The target was a thermonuclease family protein from Nocardiaceae, or possibly one domain of it: MATTVAFLTPPSAQAYTTTATVVKVVDGDTIGVEYSDGRDDTVRILGIDTPETKHPDKAVECWGPEATAFATAELAGRVVTLSTDPTQDERDRYRRLLAVVDRDGWNYSIEAARAGAARAYIYDDNPATIYPQIQAAQQQAQAADRGLWGPPCNGAR

The starting design was a 93-residue minibinder: QLKVPDRLNDEEKFQYKGIVNFLYSEYQFFVKEYKAAKDAGNEVAAAEAEAKVELTLRKARETLSQQFPEFNEEEWQHVKSIFEKRAEEILAQ

Computed backbone of the complex, before any changes:
């Protein structure tokens, strides 16, 4: 009887899911979290781009404070689920964790886009897995003139 | 006109205004949805929109209270009155 030896591929960076507490809202697409073991992390939330508020080299964009307020209202102090995406690097060049943020079955990126607090965003032509849902939510916000799509911004940066 | 508490520093005032303005925008969106549903005779959609109006008002109070520990009843009544006046304006159109 021949014994088959299976060659295992080397372990690769795999998508994973973890929980953390949101301890800081930097802006509408960037949060600080604390894990249960007390480690801190900075999360760049996947699939969206929010108007800039705190970049040292840029003016505050229209709806920037409001997008930050959306993240604050929905995430600050909450326990969230962070999920990496197998189509994306785990971390960006700034060492921020690239993750989808969920709260009780509520996807932050989709709902931020639906409320007009964020734009659907593809970095480097590499869409996150949930991008089509984020894009659809943005289209709903645009049709209803929600948030950054309505007055006073009217879709302008 | 929104009165921002004088005790807040410039960064806190910026945050306070952002929170109120975002939730005001959400509030008027759902009040407009409520009015459209009522005008169309769609009582199910009207009830759903009304629930969202009420939720938005609760979120405004909760968020301001969480972010600003000294946020008080007088300040809340001022913010609430701004939202409710806007609702009256929308419903009267």
């Amino acid at each position: 009887m021949a014994t088959t030896v299976a060659f295992l591929t080397p372990p690769s960076a795999q998508a994973y899911t973890t929980t953390a507490t949101v301890v800081k809202v930097v802006d509408g697409d960037t949060i600080g979290v604390e894990y249960s073991d007390g480690r801190d992390d900075t999360v760049r939330i996947l699939g969206i781009d929010t108007p800039e508020t705190k970049h040292p080299d840029k003016a505050v964009e229209c709806w920037g404070p409001e997008a930050t307020a959306f993240a604050t209202a929905e995430l600050a102090g909450r326990v969230v689920t962070l999920s990496t995406d197998p189509t994306q690097d785990e971390r960006d060049r700034y060492r921020r964790l690239l993750a989808v943020v969920d709260r009780d079955g509520w996807n932050y990126s989709i709902e931020a886009a639906r409320a007009g607090a964020a734009r659907a965003y593809i970095y480097d032509d590499n869409p996150a897995t949930i991008y089509p849902q984020i894009q659809a939510a943005q289209q709903q916000a645009q049709a209803a003139d929600r948030g950054l799509w309505g007055p006073p911004c009217n879709g302008a940066r | 006109q929104l009165k921002v508490p004088d005790r807040l520093n410039d960064e806190e005032k910026f945050q306070y205004k952002g929170i109120v303005n975002f939730l005001y925008s959400e509030y008027q969106f759902f009040v407009k949805e409520y009015k459209a549903a009522k005008d169309a005779g769609n009582e199910v959609a009207a009830a759903e929109a009304e629930a969202k109006v009420e939720l938005t008002l609760r979120k405004a109070r909760e968020t301001l209270s969480q972010q600003f520990p000294e946020f008080n009843e007088e300040e809340w009544q001022h913010v609430k009155s701004i939202f409710e006046k806007r609702a009256e304006e929308i419903l009267a159109q």

The site was largely helical. On the target it took in Pro65, Glu66, Ala69, Phe70 and Thr72 to Glu74, along with Ala115 and Ala144, and was bordered by loop residues including Val60, Trp63, Ala76 and Arg146. The binder approached it with its first two helices. Nothing was measured at the bench, and every structure and effect described here came from structure prediction. Each variant was made from the best design so far, the incumbent, and compared with it. Mutations always refer to the binder.

Swapped into the starting design, Gln15→Tyr, Gly18→Thr, Lys59→Gln and Gln67→Phe together severely impaired predicted binding. In helix 1, Gln15 had grazed the target's Thr72, and Gly18 had lain lightly against its Pro65, Glu66 and Ala69. In helix 2, Lys59 had formed a salt bridge with target Glu74, and Gln67 had rested on Thr72. The variant could not be placed reliably on the target. A branched threonine may not have fitted where glycine sat, and glutamine cannot supply lysine's charge, but no single mutation could be blamed.

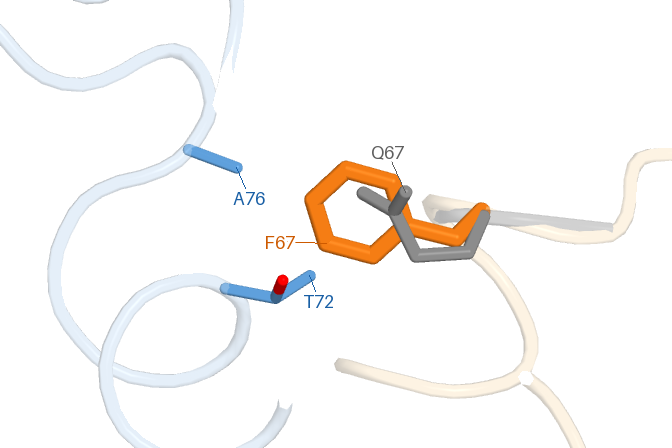
Gln67→Phe near target Thr72 and Ala76, with the variant laid onto the earlier design's pose; the old side chain is gray, the new one orange and the target's residues blue. Dashes in these pictures mark polar contacts in a single prediction; the text follows the consensus of the predictions, so the two can differ.

The predicted effect of Gln15→Glu alone was much weaker binding. The glutamine's slight touch on the target's Thr72 gave way to no lasting contact at all. So small a loss hardly explains the result. Glutamate has nearly the same shape as glutamine, so the cost may have come from placing an unpaired negative charge at the edge of the interface.

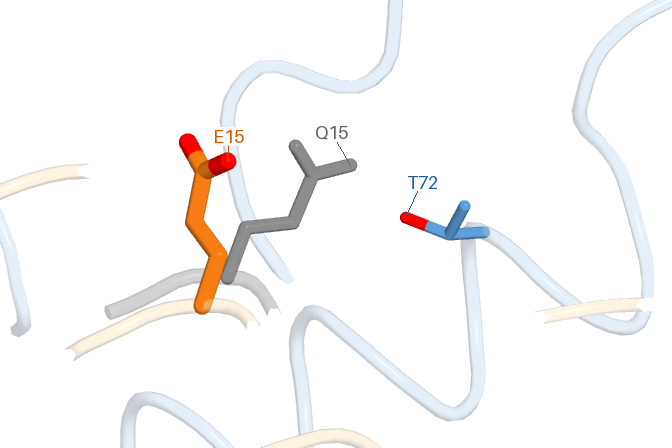
Gln15→Glu beside target Thr72.

When it came to Asn21→Gln, Phe22→Met, Ser25→Glu and Gln66→Phe, modelled binding got far worse. Asn21 had hydrogen-bonded to the target's Glu66, Phe22 had lain across its Glu66, Ala69 and Phe70, and Ser25 had sat against its Trp63. From helix 2, the binder's Gln66 had hydrogen-bonded to the backbone of target Ala76. No dependable arrangement of the complex emerged. The set removed a central aromatic ring, put a longer, charged side chain beside a tryptophan and disturbed the hydrogen-bonding groups, and any of these could have mattered.

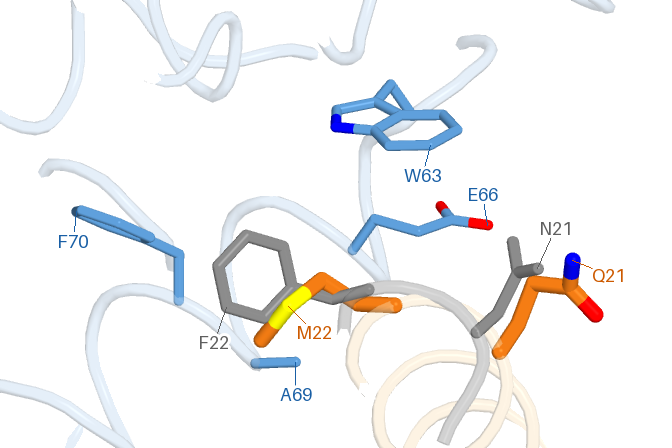
Phe22→Met and Asn21→Gln, with target Trp63, Glu66, Ala69 and Phe70.

Bearing Ile19→Thr, Ser25→Gly, Glu26→Met and Phe29→Tyr, all in helix 1, the binder was expected to bind far less strongly. Ile19 had covered the target's Ala69 and Ser25 had met its Trp63. Further along, Glu26 had paired with target Arg146, while Phe29 lay against that arginine and Ala144. Again the binder's position became uncertain. Methionine cannot form a salt bridge, threonine offers less nonpolar surface than isoleucine, and glycine tends to loosen a helix, so there were several plausible causes.

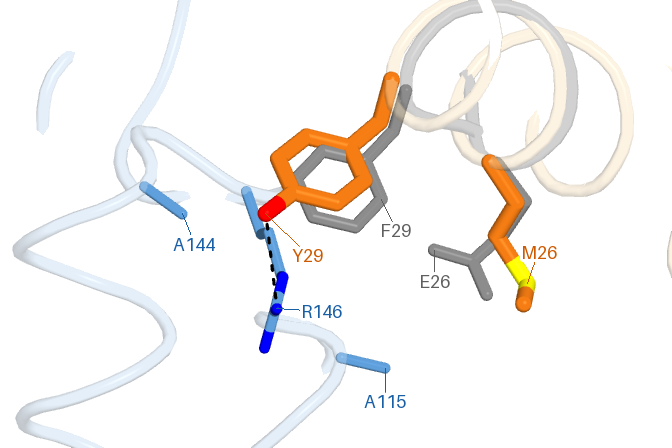
Phe29→Tyr and Glu26→Met, with target Ala115, Ala144 and Arg146.

Per the model, Phe14→Met, Ser25→Asn, Glu26→Tyr and Phe29→Leu probably lowered affinity a great deal. Phe14 had rested on the target's Val60 and Pro65, a nonpolar patch toward one end of the site. The other mutations enlarged the side chain facing target Trp63 and took both the acid and the phenyl ring away from target Arg146. With no trustworthy model of the complex, their individual effects could not be read.

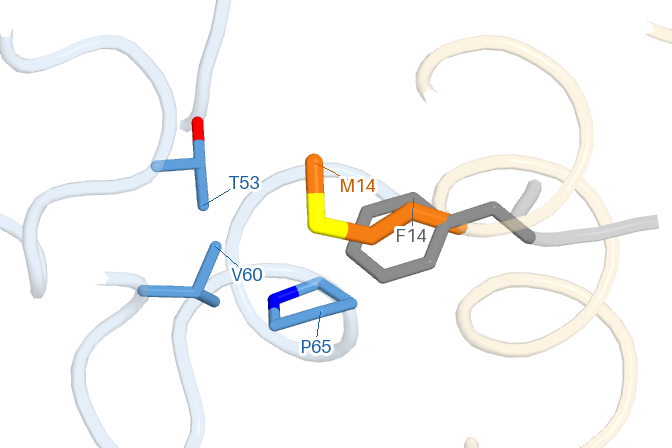
Phe14→Met, with target Thr53, Val60 and Pro65.

On its own, the Phe29→Trp substitution sharply reduced predicted affinity. Tryptophan lay against the target's Ala144 and Arg146 just as phenylalanine had, so the contacts gave no explanation. Perhaps the larger ring system fitted less comfortably there. The starting design remained the incumbent, as none of these variants had displaced it.

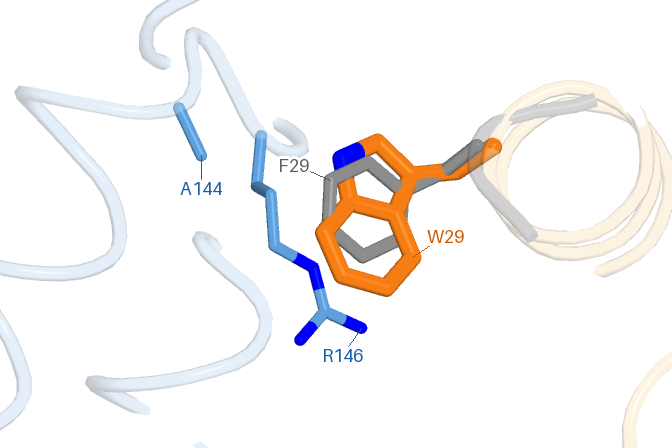
Phe29→Trp against target Ala144 and Arg146.

Introduced into the incumbent, Lys17→Gln boosted computed binding. Neither side chain at this helix 1 position kept up a contact with the target, so any explanation has to be indirect. Removing the positive charge may have suited the binder's own helix or its longer-range electrostatics. Gln17 was carried forward in the new incumbent.

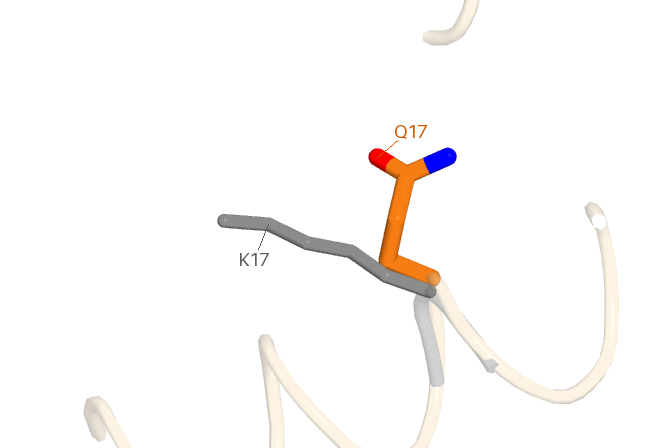
Lys17→Gln, with no target residue near enough to be drawn.

For Arg58→Glu, Lys59→Arg, Thr63→Val and Gln67→Asn, all in helix 2, the predicted result was much weaker binding. Position 58 stayed clear of the target. Arg59 hydrogen-bonded to the backbone of target Ala73 instead of forming the lysine's salt bridge with Glu74. Val63 sat on Ala73 as threonine had, while the shorter Asn67 only brushed target Thr72, and the binder's Gln66 lost its hydrogen bond to target Ala76. These conservative-looking changes seem collectively to have loosened the hold of helix 2, and the variant was dropped.

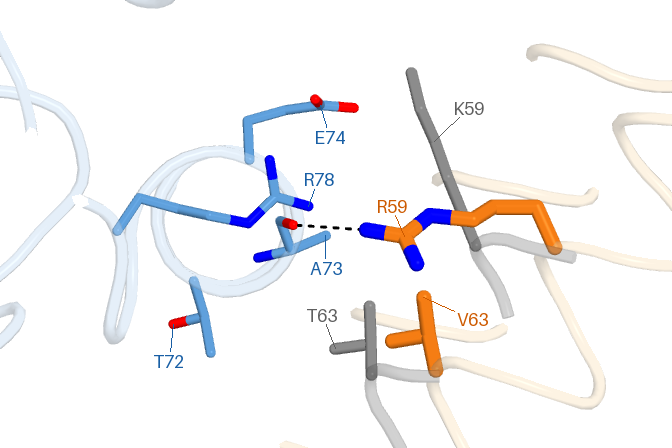
Lys59→Arg and Thr63→Val, with target Thr72, Ala73, Glu74 and Arg78.

As for His78→Glu, predicted binding stayed about where it was. This position lay in the binder's third helix and engaged the target neither before nor after. A negative charge was apparently tolerated away from the interface, but the mutation was not kept.

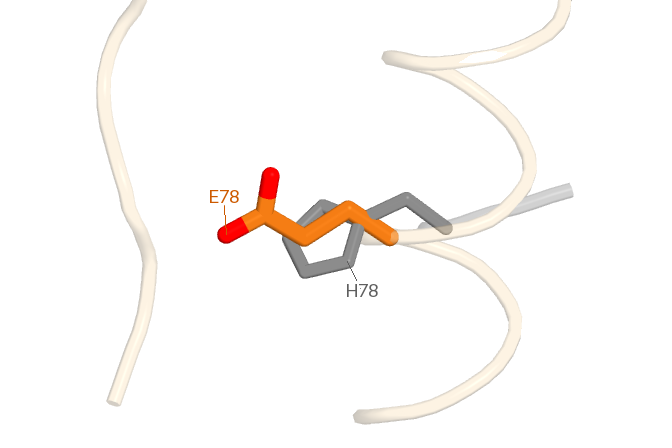
His78→Glu, with no target residue close enough to show.

Bearing Ala92→Ser, the binder was modelled to bind with essentially unchanged strength. The residue sat near the C-terminal end of helix 3, where neither alanine nor the added hydroxyl had a target partner. The incumbent stood.

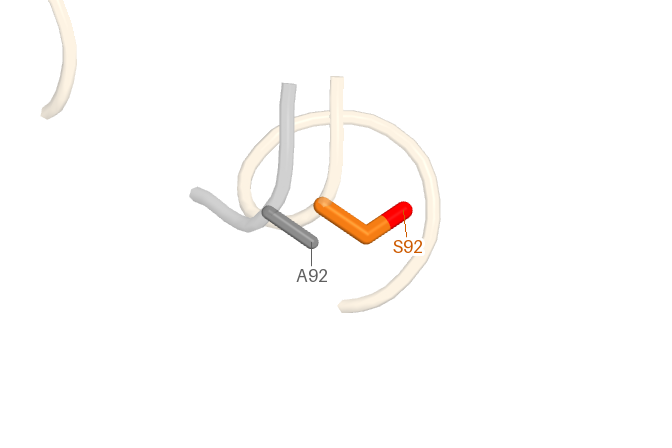
Ala92→Ser, with no target residue in drawing range.

According to the model, Phe30→Arg probably lowered affinity steeply. The phenylalanine in helix 1 had only skimmed the target's Arg146, and its replacement brought a positive charge close to that arginine. The binder's Ser25 gained a hydrogen bond to the backbone of target Gly147, but helix 2 lost the Lys59 salt bridge, the packing of Thr63 and the Gln66 hydrogen bond. Repulsion may have shifted the whole binder, which would account for losses so far from the mutation. It was not retained.

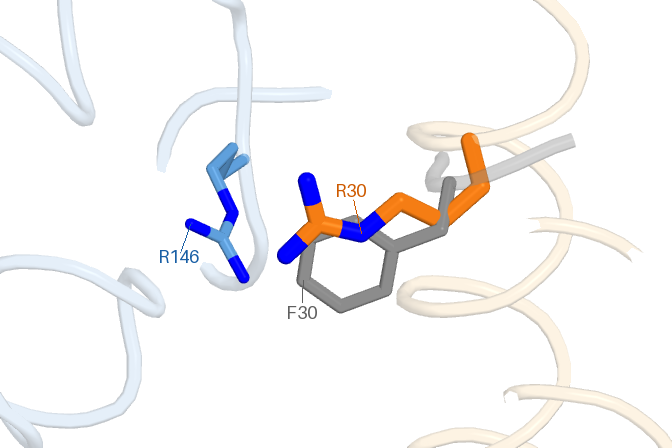
Phe30→Arg next to target Arg146.

The combination of Phe14→Met, Leu23→Phe, Gln66→Lys and Gln77→Glu enhanced predicted affinity. In the incumbent, Phe14 had been reaching only the target's Pro65, whereas the flexible methionine reached Val60 as well. Leu23 had made no sustained contact, but the larger Phe23 extended from helix 1 to target Ala73. Lys66 kept the hydrogen bond to the backbone of target Ala76, though not the glutamine's packing there, and position 77 in helix 3 remained out of contact. The binder's Phe22 also traded target Ala69 for Ala115.

Broader nonpolar contact is a reasonable reading of the gain, although none of the mutations was tested alone. Met14 had already appeared in a variant that fared very poorly, which suggests that its companions were responsible on that occasion. All four mutations joined Gln17 in the new incumbent.

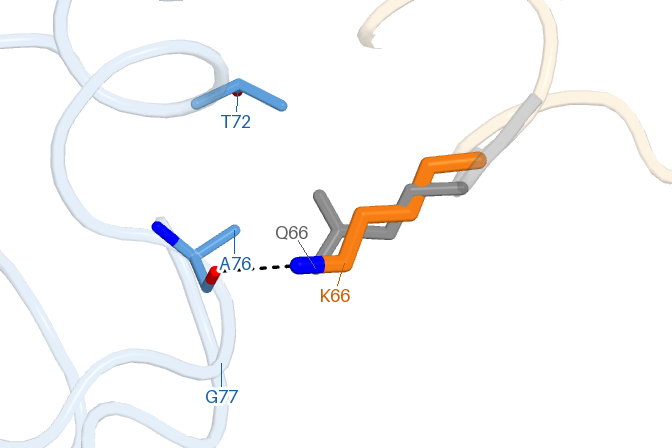
Gln66→Lys, with target Thr72, Ala76 and Gly77.

Placed in this incumbent, Asn21→Phe, Phe29→Tyr, Phe30→Leu and Glu62→Ala badly impaired modelled binding. Phe21 still lay against the target's Glu66 but could not hydrogen-bond to it, leaving a carboxylate beside a nonpolar ring. Tyr29 touched target Ala144 in addition to Arg146, Leu30 lost the faint contact with that arginine, and position 62 in helix 2 had no contact either way. The binder's Phe22 also came away from target Ala115. The missing hydrogen bond is a natural suspect, though this variant did not isolate it.

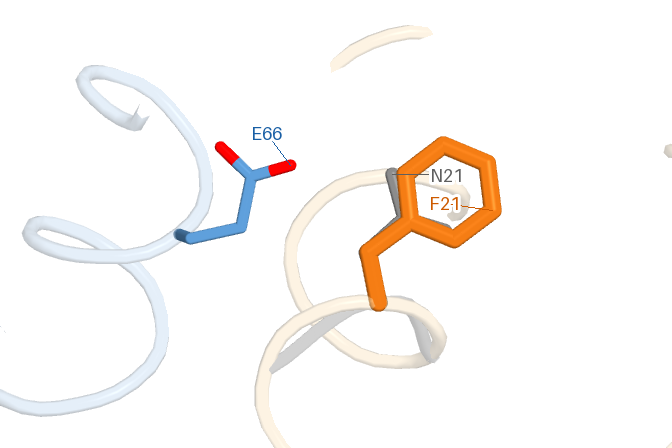
Asn21→Phe against target Glu66.

The computed effect of Glu26→Trp was far weaker binding. Glutamate had formed the salt bridge with the target's Arg146, and with tryptophan in its place the model no longer settled on a convincing complex. This single mutation showed that position 26 mattered in its own right. Both lost charge and added bulk could have contributed, but lost charge would also fit the earlier variants carrying methionine or tyrosine here.

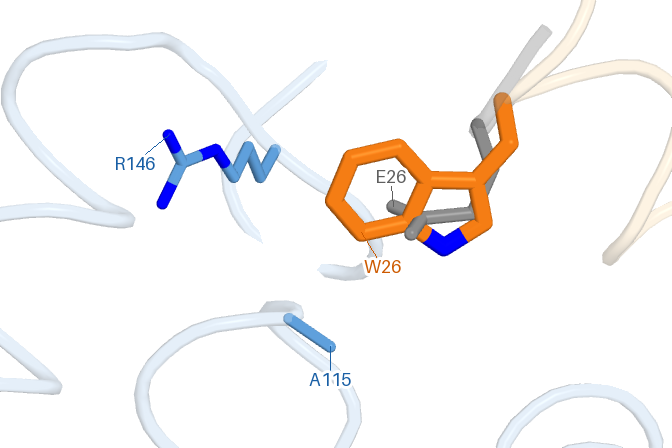
Glu26→Trp, with target Ala115 and Arg146.

With Glu11→Arg, Phe23→Leu, Glu26→Arg and Gln67→Phe, computed binding got much worse. Glu11 in helix 1 had just reached the target's Lys54, and Glu26 had paired with its Arg146, so both arginines put positive charge where an acid had faced a base. Leu23 undid the enlargement that had reached target Ala73, and Phe67 replaced the polar side chain on target Thr72. The binder could not be confidently positioned, so repulsion is a likely but unproven cause. The incumbent was unchanged.

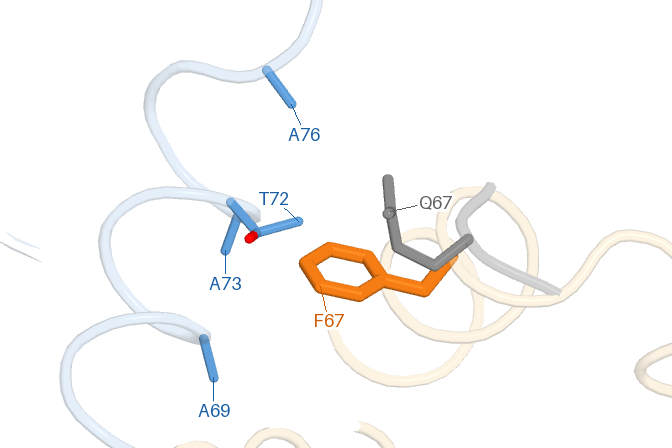
Gln67→Phe near target Ala69, Thr72, Ala73 and Ala76, with the variant superimposed on the earlier design's pose.

Carrying Arg7→Tyr, Tyr27→Phe, Asp39→Glu and Glu70→Asp, the binder was predicted to bind about as strongly as before. Positions 7 and 70 lay in the binder's loops and positions 27 and 39 in helix 1, and none had a persistent target contact in either form. The hydrogen bond from Lys66 to the backbone of target Ala76 disappeared without evident cost. These mutations were not adopted.

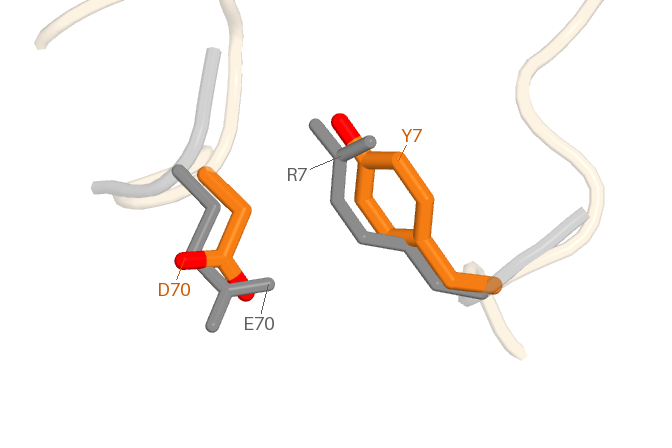
Arg7→Tyr and Glu70→Asp, with no target residue near enough to appear.

Per the model, Gln17→Glu probably did not alter affinity appreciably. Glutamine had stayed off the target, and glutamate made only glancing contact with its Glu66. Since a neutral and an acidic residue performed alike, the earlier gain here may have come from losing lysine more than from acquiring glutamine. Gln17 stayed.

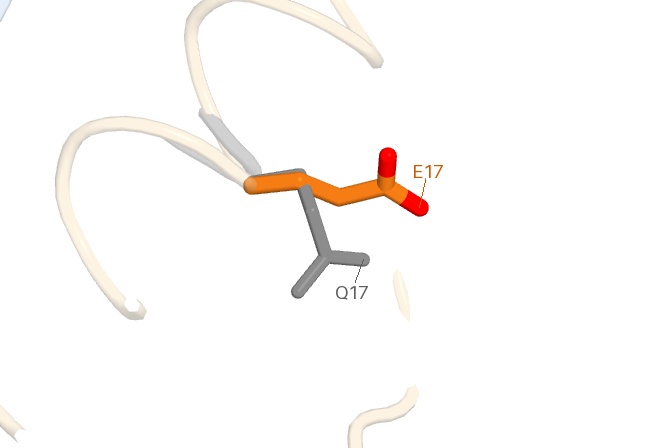
Gln17→Glu, with no target residue close enough to be drawn.

The Glu62→Lys substitution was roughly neutral with respect to predicted affinity. The glutamate in helix 2 had had no regular partner on the target, while the lysine came near the like-charged target Arg78, and the Lys66 hydrogen bond was again lost. In contrast to the clash at position 30, this one seemed tolerable, perhaps because flexible side chains at the rim can move apart. The mutation was not kept.

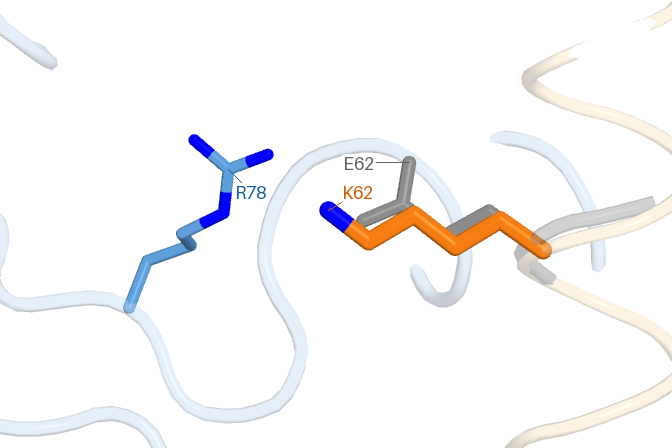
Glu62→Lys near target Arg78.

The best design overall carried Phe14→Met, Lys17→Gln, Leu23→Phe, Gln66→Lys and Gln77→Glu. It was predicted to bind far better than the starting design, and its interface was modelled with confidence.

Its sequence was: QLKVPDRLNDEEKMQYQGIVNFFYSEYQFFVKEYKAAKDAGNEVAAAEAEAKVELTLRKARETLSKQFPEFNEEEWEHVKSIFEKRAEEILAQ

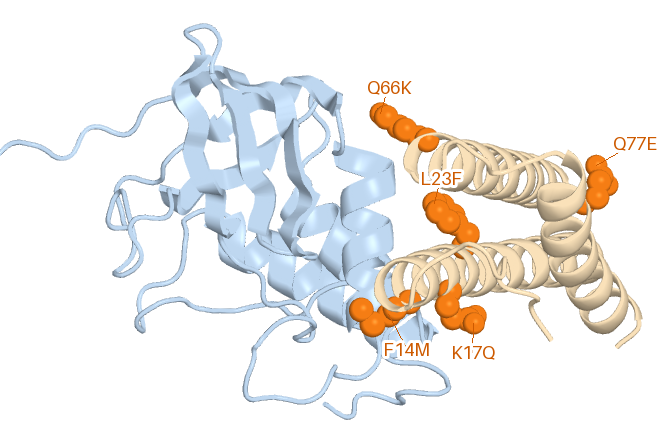
The whole final complex, with the target in pale blue, the binder in pale orange and the side chains that differ from the start as orange spheres.

The predictions favored a binder whose first helix laid nonpolar side chains along the site: Met14 on the target's Val60 and Pro65, Ile19 on its Ala69, Phe22 on its Glu66, Phe70 and Ala115, and Phe23 on its Ala73. Alongside these, the preferred design had a hydrogen-bonding Asn21 for target Glu66 and a small Ser25 against target Trp63. Helix 2 contributed a positive Lys59 for target Glu74, Thr63 on target Ala73 and Gln67 on target Thr72. Most of these preferences rested on grouped mutations, and the hydrogen bond from Lys66 to target Ala76 appeared dispensable.

The clearest predicted requirements surrounded the target's Arg146, which called for an acid at binder position 26, phenylalanine rather than tryptophan at 29, and no arginine at 30. The predictions also argued against glutamate at binder position 15 and lysine at 17, even though those positions made little or no contact with the target.